Designing a minibinder against a clostridial nucleotidyltransferase domain

The target is a nucleotidyltransferase domain-containing protein from Clostridia.

Target sequence: MPYNVKIELENLLKEINQVSDVNFIYLFGSYAYGNPNEDSDLDICIVTNDKSKRKIEIMKLIRKSISKVATMPVDLLVYYSDEFNERAKLECTMEHEILLQGVKLYG

Starting binder: MSREELLELLTRLFLQIYLEKDIDSAYEAINEMMKRYAPNDEELRRVFVEASYKAFREYYKREERQ

Co-folded model of the target and the binder:
């Protein structure tokens, strides 16, 4: 993983952890298990314990917070912990791929 | 048909399934199709899985814009 991407991820993690009661954060997609290029997004999956808010609201708060530090395009998935775990049991789901091949950044 | 043609066809089909059903029902429908049509064909199962990932990413992008 390139040094600039490591620094980007560290800055993003600081902001994300300030916004929500996060259980896990995964890096997935091309930077985790593919061949990234300069047009590639950082694909970040947030698994939250915070059921007091709708997932879309949590996503908006995270996007607002990370906009202060982000220098690369970021693609976000937000899940509650129970739905992520249940869906990851099925082979055909993005959650399964993330659990199997993703890089755990937090949790 | 070629692998690429099948992948494109399944991606479009699975995207419609994601758009028409709640997400858990869509996953179950795709899983049942995979069991029915590719029970013992590992290469075909991988095409189904790849199509599901690609369709899900497109579905999620559309949902985020709303």
């Amino acid at each position: 993983m390139p040094y600039n991407v490591k620094i980007e991820l560290e800055n993003l993690l600081k902001e994300i952890n300030q916004v929500s009661d996060v259980n896990f954060i995964y890096l997935f997609g091309s930077y985790a298990y593919g061949n990234p290029n300069e047009d590639s997004d950082l694909d970040i999956c947030i698994v939250t314990n915070d059921k007091s808010k709708r997932k879309i609201e949590i996503m908006k708060l995270i996007r607002k917070s990370i906009s202060k530090v982000a220098t690369m395009p970021v693609d976000l998935l937000v899940y509650y912990s129970d739905e992520f775990n249940e869906r990851a049991k099925l082979e055909c789901t993005m959650e399964h791929e993330i659990l199997l091949q993703g890089v755990k950044l937090y949790g | 048909m070629s692998r690429e043609e099948l992948l494109e066809l399944l991606t479009r089909l699975f995207l419609q399934i994601y758009l028409e059903k709640d997400i858990d029902s869509a996953y179950e429908a795709i899983n049942e199709m995979m069991k029915r049509y590719a029970p013992n064909d590992e290469e075909l199962r991988r095409v189904f899985v790849e199509a599901s990932y690609k369709a899900f990413r497109e579905y999620y992008k559309r949902e985020e814009r709303q």

All structures here are modelled, and each verdict on binding comes from a computed score for the interface, not a measurement.

The first candidate is Y27S, in the binder's second helix, where the tyrosine lies against the target's Arg87, Thr93 and Glu95 and hydrogen-bonds to Glu95. It underperforms the starting design in silico and is dropped. The serine variant cannot be placed reliably on the target, probably because so short a side chain replaces neither the ring's surface nor the reach of its hydroxyl.

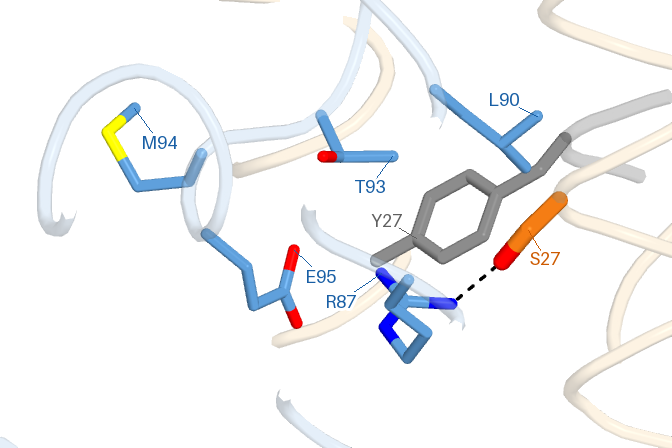
Y27S, with the old side chain in gray, the new one in orange and target residues including Arg87, Thr93 and Glu95 in blue. Throughout, dashed lines are the polar contacts of just the one model drawn; the text goes by what most predictions agree on, which may be fewer bonds.

I23V/N31Q alters the same helix. Binder Ile23 rests on target Arg87, while binder Asn31 only grazes target Leu90 and Cys92. The predicted effect is positive, and this becomes the working design. Val23 keeps the Arg87 contact, and Gln31, one methylene longer than asparagine, meets Leu90 and hydrogen-bonds to the target backbone at Glu91 and Cys92. That reach is a plausible source of the gain, though the two mutations are not tested separately.

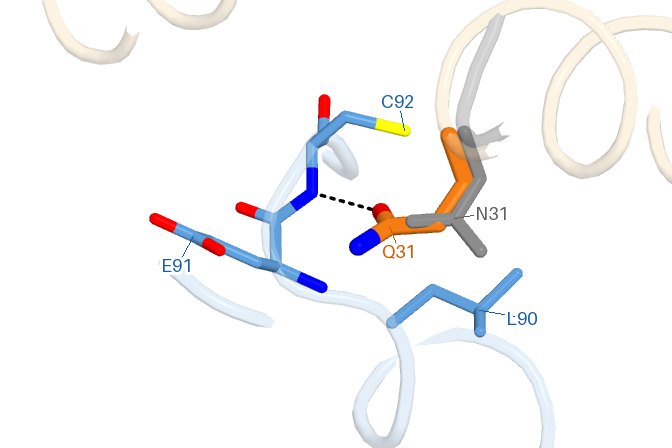
N31Q beside target Leu90, Glu91 and Cys92.

E64K reverses a charge in the binder's third helix, where the glutamate touches target Met59 and pairs with target Arg63. It is superior by the score and is kept. The binder shifts, and Lys64 forms salt bridges with the target's Asp41 and Asp75, suggesting that this acidic patch prefers a cation. Binder Tyr27 and Tyr53 also gain hydrogen bonds to the target backbone, while binder Gln31 loses one and Met34 loosens its contacts.

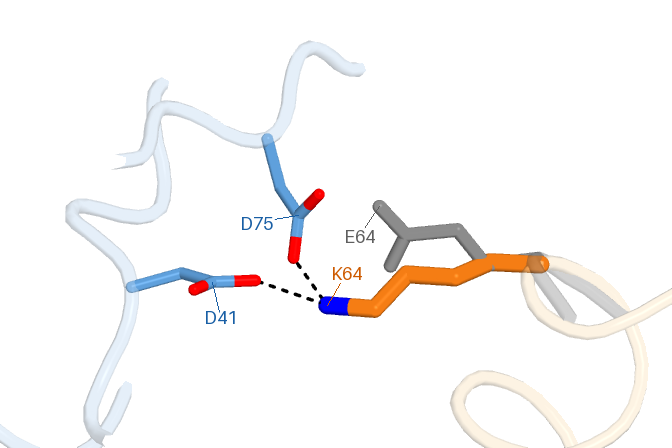
E64K with target Asp41 and Asp75, the old binder superposed on the new pose.

D24N/M34R/Y60R replaces binder Asp24, which pairs with target Arg87; Met34, which skims target Glu91 and Cys92; and Tyr60, which leans on target Leu77. The combination is expected to hurt badly and is discarded. No dependable binding mode emerges. Neutralizing Asp24 would remove a salt bridge, but any of the three could be responsible.

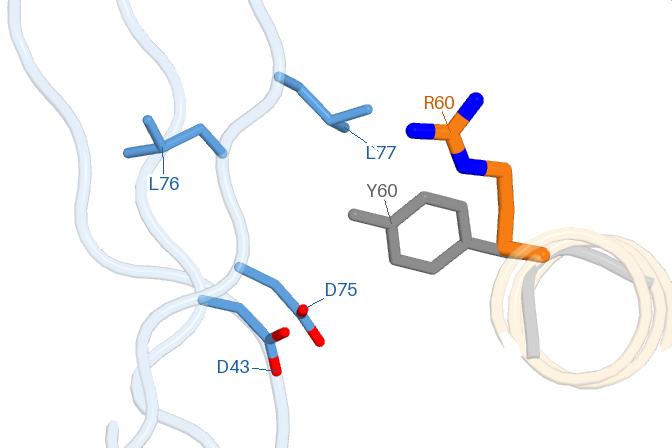
Y60R near target Asp43, Asp75 and Leu77, the variant superposed on the earlier pose.

Next comes V23P/I30V/F56M. In the working design, these binder residues respectively brush target Arg87, contact Cys92 and cover Met94. The candidate is far inferior by the score, and its position on the target is uncertain. Proline may disturb the helix, and the other mutations may loosen the nonpolar fit around the target loop that runs from Leu90 to Thr93.

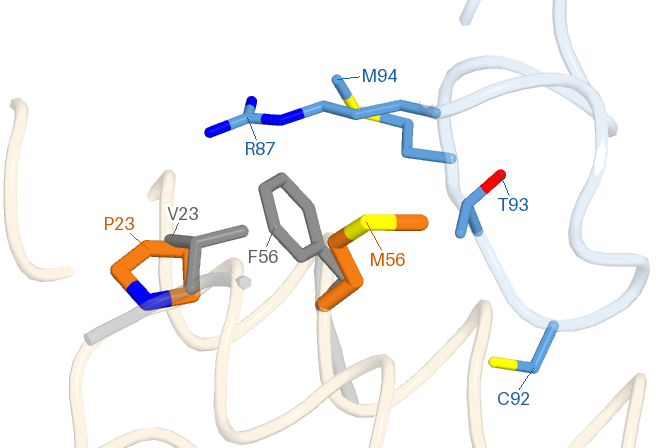
F56M and V23P with target Arg87, Cys92 and Met94, the variant superposed on the earlier pose.

V23Q/R57K changes the same marginal valine together with binder Arg57, the salt-bridge partner of target Glu97. The predicted effect is strongly negative, so the working design stands. There is no trustworthy complex to inspect. Lysine keeps the charge but lacks arginine's reach and broad hydrogen-bonding head, which could matter, as could the new glutamine.

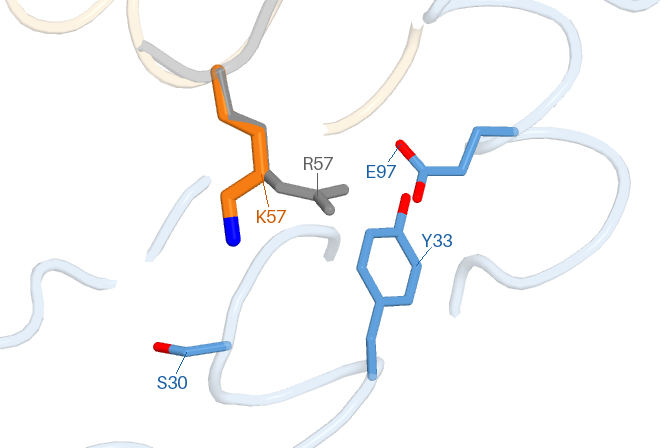
R57K near target Ser30, Tyr33 and Glu97, the variant superposed on the earlier pose.

S52A removes a single hydroxyl from binder Ser52, which sits against target Cys92 and hydrogen-bonds to its backbone. The candidate underperforms severely in silico and is set aside. The model no longer settles on a placement, so in this sequence the hydrogen bond may be helping to locate the binder on the loop.

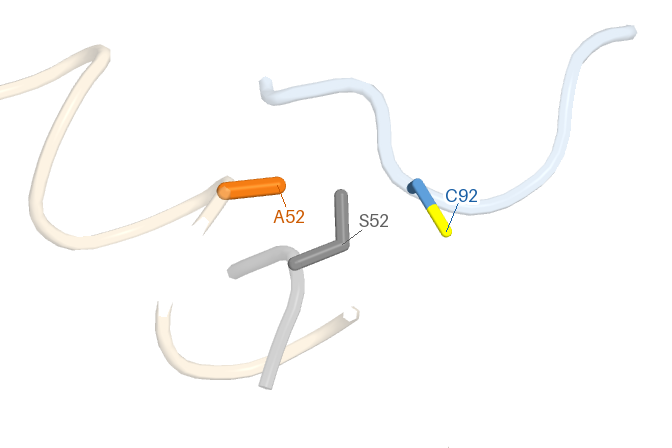
S52A beside target Cys92.

Q31L/V49K/S52W changes three binder residues around that loop: Gln31 on target Leu90, Val49 on Glu91 and Ser52 on Cys92. It is expected to hurt greatly and is not kept. Again no reliable complex is predicted. Tryptophan is probably too bulky for the serine's place, and leucine cannot make glutamine's side-chain hydrogen bonds, but their shares of the loss are unknown.

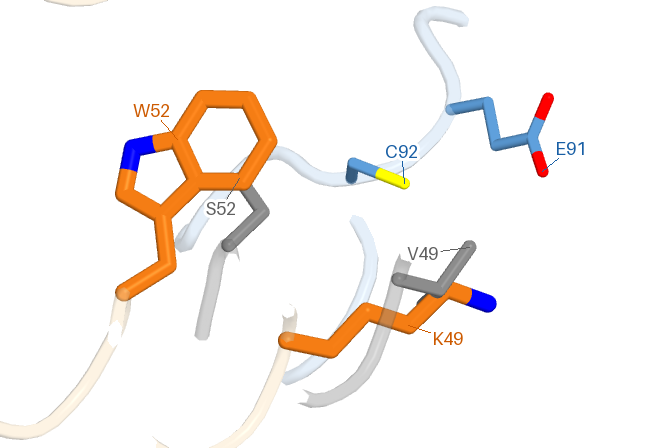
V49K and S52W with target Glu91 and Cys92.

P39G/S52A/Y60R combines two mutations seen earlier with one in a binder loop. Pro39 has no lasting target contact, Ser52 bonds to the backbone of target Cys92, and Tyr60 rests on target Leu77. This candidate outperforms the working design in silico and replaces it. Ala52 still touches Cys92, Gly39 makes no stable contact, and Arg60 lies on target Phe28 while forming salt bridges with target Asp43 and Asp75. These charge pairs may offset the lost hydrogen bond, although a more flexible binder loop could also contribute. Context evidently matters, since S52A alone and Y60R with other partners both fare poorly.

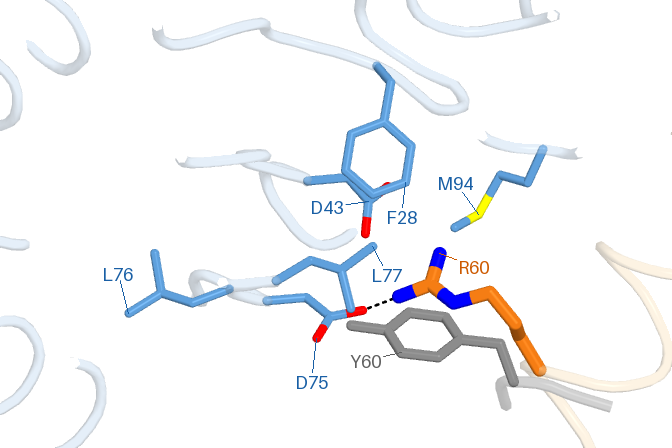
Y60R among target Phe28, Asp43, Asp75 and Leu77.

In M34V/K35D/N40G/R46A, only binder Met34 starts with a consistent partner, target Glu91. The set is expected to help, and all four mutations are carried forward. The direct contacts do not explain why: Val34 hardly reaches Glu91, Asp35 puts a like charge near it, and the other two remain unengaged. Elsewhere, binder Gln31 gains hydrogen bonds to both the backbone and side chain of Glu91, while binder Arg60 loses its bridge to target Asp43. The benefit may therefore be indirect, through a better-seated Gln31.

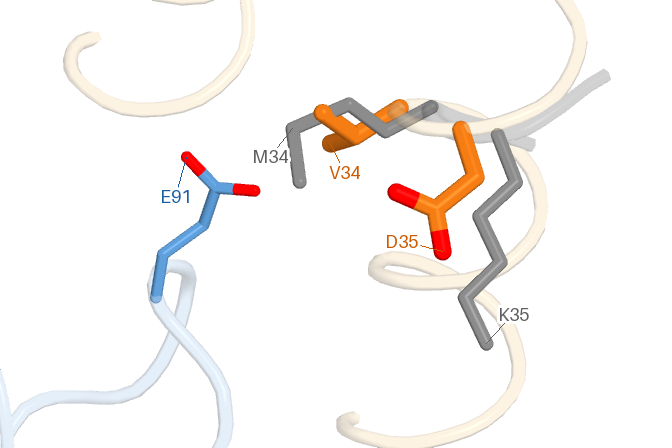
M34V and K35D beside target Glu91.

V23E/Y53H changes binder Val23, at the fringe of target Arg87, and binder Tyr53, which lies across target Cys92, Thr93 and Glu97 and bonds to the backbone of Glu91. By the score it is much inferior, and it is rejected. Locally the contacts look attractive: Glu23 pairs with Arg87, and His53 adds hydrogen bonds to Glu97 and the Thr93 backbone. However, binder Tyr27 loses its hold on target Glu95 and its bond to the Met94 backbone, which may cost more than the new polar contacts return.

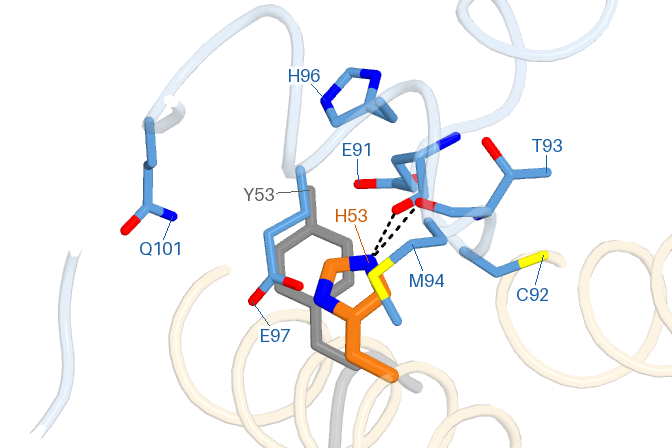
Y53H with target Glu91, Cys92, Thr93 and Glu97.

D24H/V49A/R57A/K64M removes the binder side chains that pair with target Arg87, Glu97, Asp41 and Asp75, and trims the valine on target Glu91. The predicted effect is negative, leaving the working design in place. The binder docks differently, with His24 on target Leu90 and Thr93, Ala57 on target Asp75, and Met64 among target Lys55, Ile56, Met59 and Val78; Ala49 has no regular partner. The new packing apparently does not make up for the charge pairs, which probably help set the orientation.

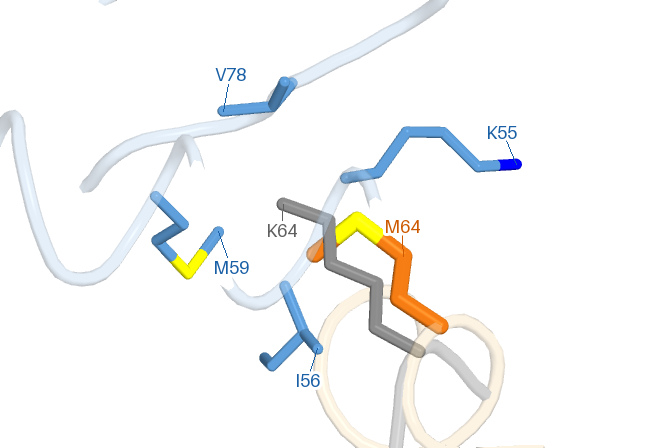
K64M with target Lys55, Ile56, Met59 and Val78, the old binder superposed on the new pose.

Y53S changes only the binder tyrosine that spans target Glu91, Cys92, Thr93 and Glu97. It underperforms in silico, so the tyrosine stays. Ser53 hydrogen-bonds to Glu97 but gives up the packing and the backbone bond, suggesting that one small polar contact is no substitute for a ring across the loop.

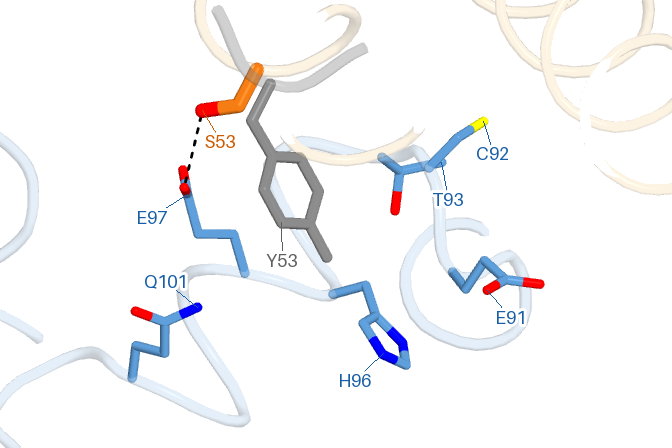
Y53S near target Glu91, Cys92, Thr93 and Glu97.

With Y27L/D35H/A52I, the binder residues in question are Tyr27, which engages target Arg87 and Thr93 through Glu95; Asp35, close to the like charge of target Glu91; and Ala52, against target Cys92. The mutations are expected to hurt substantially and are dropped. The placement is too uncertain to read contacts from. Leucine cannot supply the tyrosine's hydrogen bonds and isoleucine may crowd Cys92, and either could outweigh any relief of charge repulsion.

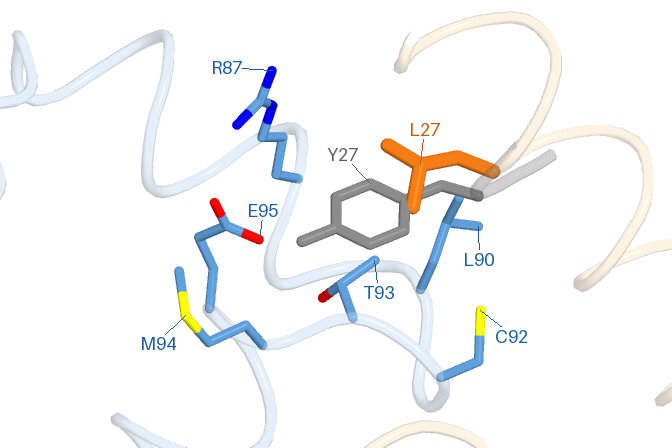
Y27L with target Arg87, Thr93, Met94 and Glu95, the variant superposed on the earlier pose.

Q31F replaces the binder glutamine that now fits against target Leu90, Glu91 and Cys92, bonding to the loop's backbone and to the Glu91 side chain. Its predicted effect is large and negative, and the glutamine is retained. Phe31 makes only glancing contact with Cys92. As a lone mutation, this is good evidence that the site favors a hydrogen-bonding amide over aromatic bulk.

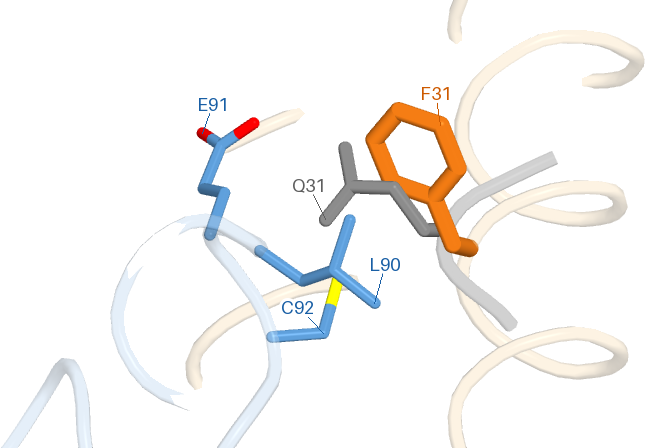
Q31F beside target Leu90, Glu91 and Cys92.

Q31I/Y53F/R60M/K64Q involves both parts of the interface: binder Gln31 and Tyr53 bond to the target loop, while Arg60 and Lys64 pair with the target's aspartates. It underperforms by a wide margin in silico and is discarded. In a different pose, Ile31 and Phe53 still touch the loop but have no hydrogen bonds to it, Met60 moves to target Tyr79, and Gln64 to target Met59 and Val78. Losing polar anchors in both places is the likely cause, though no single mutation can be blamed.

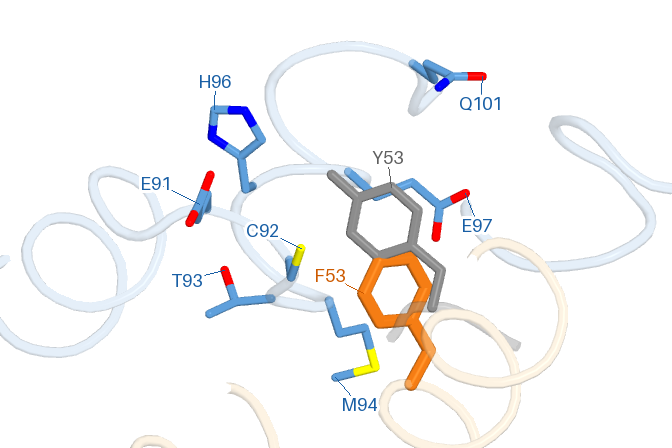
Y53F with target Cys92, Thr93, Met94 and Glu97.

D24Y/I30W/Y53L changes the binder aspartate paired with target Arg87, the isoleucine on target Cys92 and the tyrosine across the loop. The result is far inferior by the score and is not adopted. Tyr24 offers Arg87 a hydrogen bond in place of a salt bridge, Trp30 contacts target Glu91 and Cys92, and Leu53 holds only target Glu97. Binder Tyr27 and Gln31 also lose contacts, so the disturbance appears to spread beyond the mutated sites.

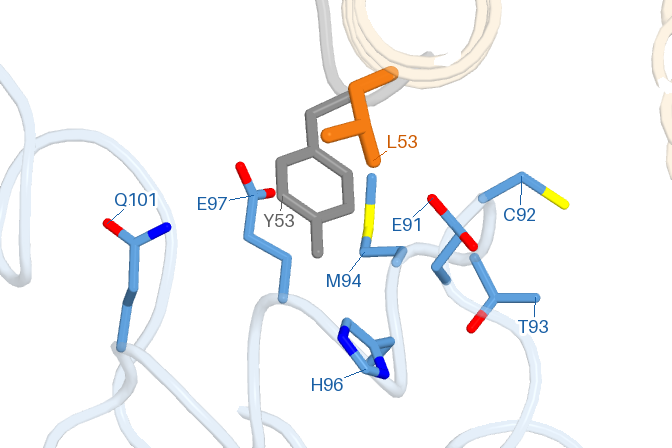
Y53L near target Glu91, Cys92, Thr93 and Glu97.

K21N/V34I/Y53R/F56A alters binder Tyr53 again, along with Lys21, which has no stable partner; Val34, which just reaches target Glu91; and Phe56, which covers target Met94. It is expected to hurt, and the working design is unchanged. Arg53 keeps the Glu91 backbone bond and contact with target Glu97 but leaves Cys92 and Thr93. Ala56 loses Met94, binder Ala52 comes off Cys92, and Asn21 and Ile34 add little. Losing the two aromatic rings is a reasonable explanation.

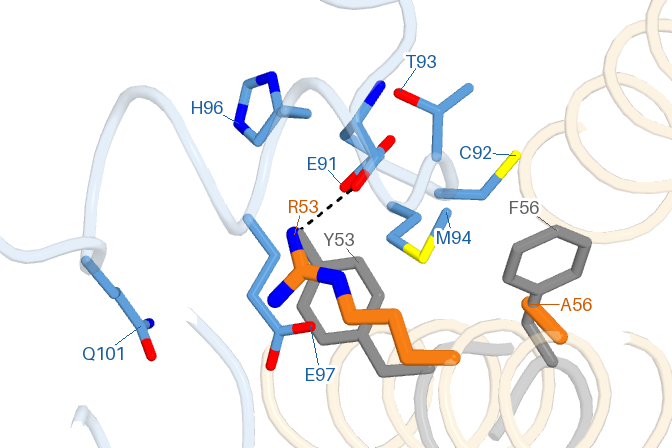
Y53R and F56A with target Glu91, Cys92, Met94 and Glu97.

The best design overall is thus the one produced by M34V/K35D/N40G/R46A, which also carries I23V/N31Q, E64K and P39G/S52A/Y60R. It is far superior to the start by the score, and its interface is predicted with confidence.

Final binder: MSREELLELLTRLFLQIYLEKDVDSAYEAIQEMVDRYAGGDEELRAVFVEAAYKAFREYRKREKRQ

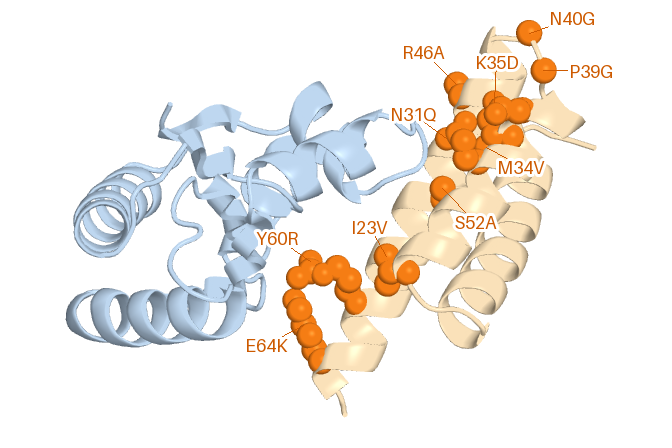
The final complex, with the target in pale blue, the binder in pale orange and side chains that differ from the start as orange spheres.

The predictions favor a binder that surrounds the target's Leu90 to Glu97 stretch with side chains able both to pack and to hydrogen-bond. Binder Tyr27, Gln31 and Tyr53 have the clearest support, since a lone replacement of each is unfavorable. Around them, binder Ile30, Val49 and Phe56 provide nonpolar contact with target Cys92, Glu91 and Met94, although they are tested only in combinations. Binder position 52 appears to need a small residue, with alanine succeeding only alongside P39G/Y60R.

The models also favor complementary charge: binder Arg60 and Lys64 at the acidic patch around target Asp75, Asp24 opposite target Arg87, Arg57 opposite target Glu97, and the unvaried Arg45 opposite target Glu91. Of these, only Lys64 is tested alone. The predictions argue against shrinking the interface aromatics, making binder position 31 hydrophobic, adding bulk at 52, or trading the salt bridges for nonpolar contact.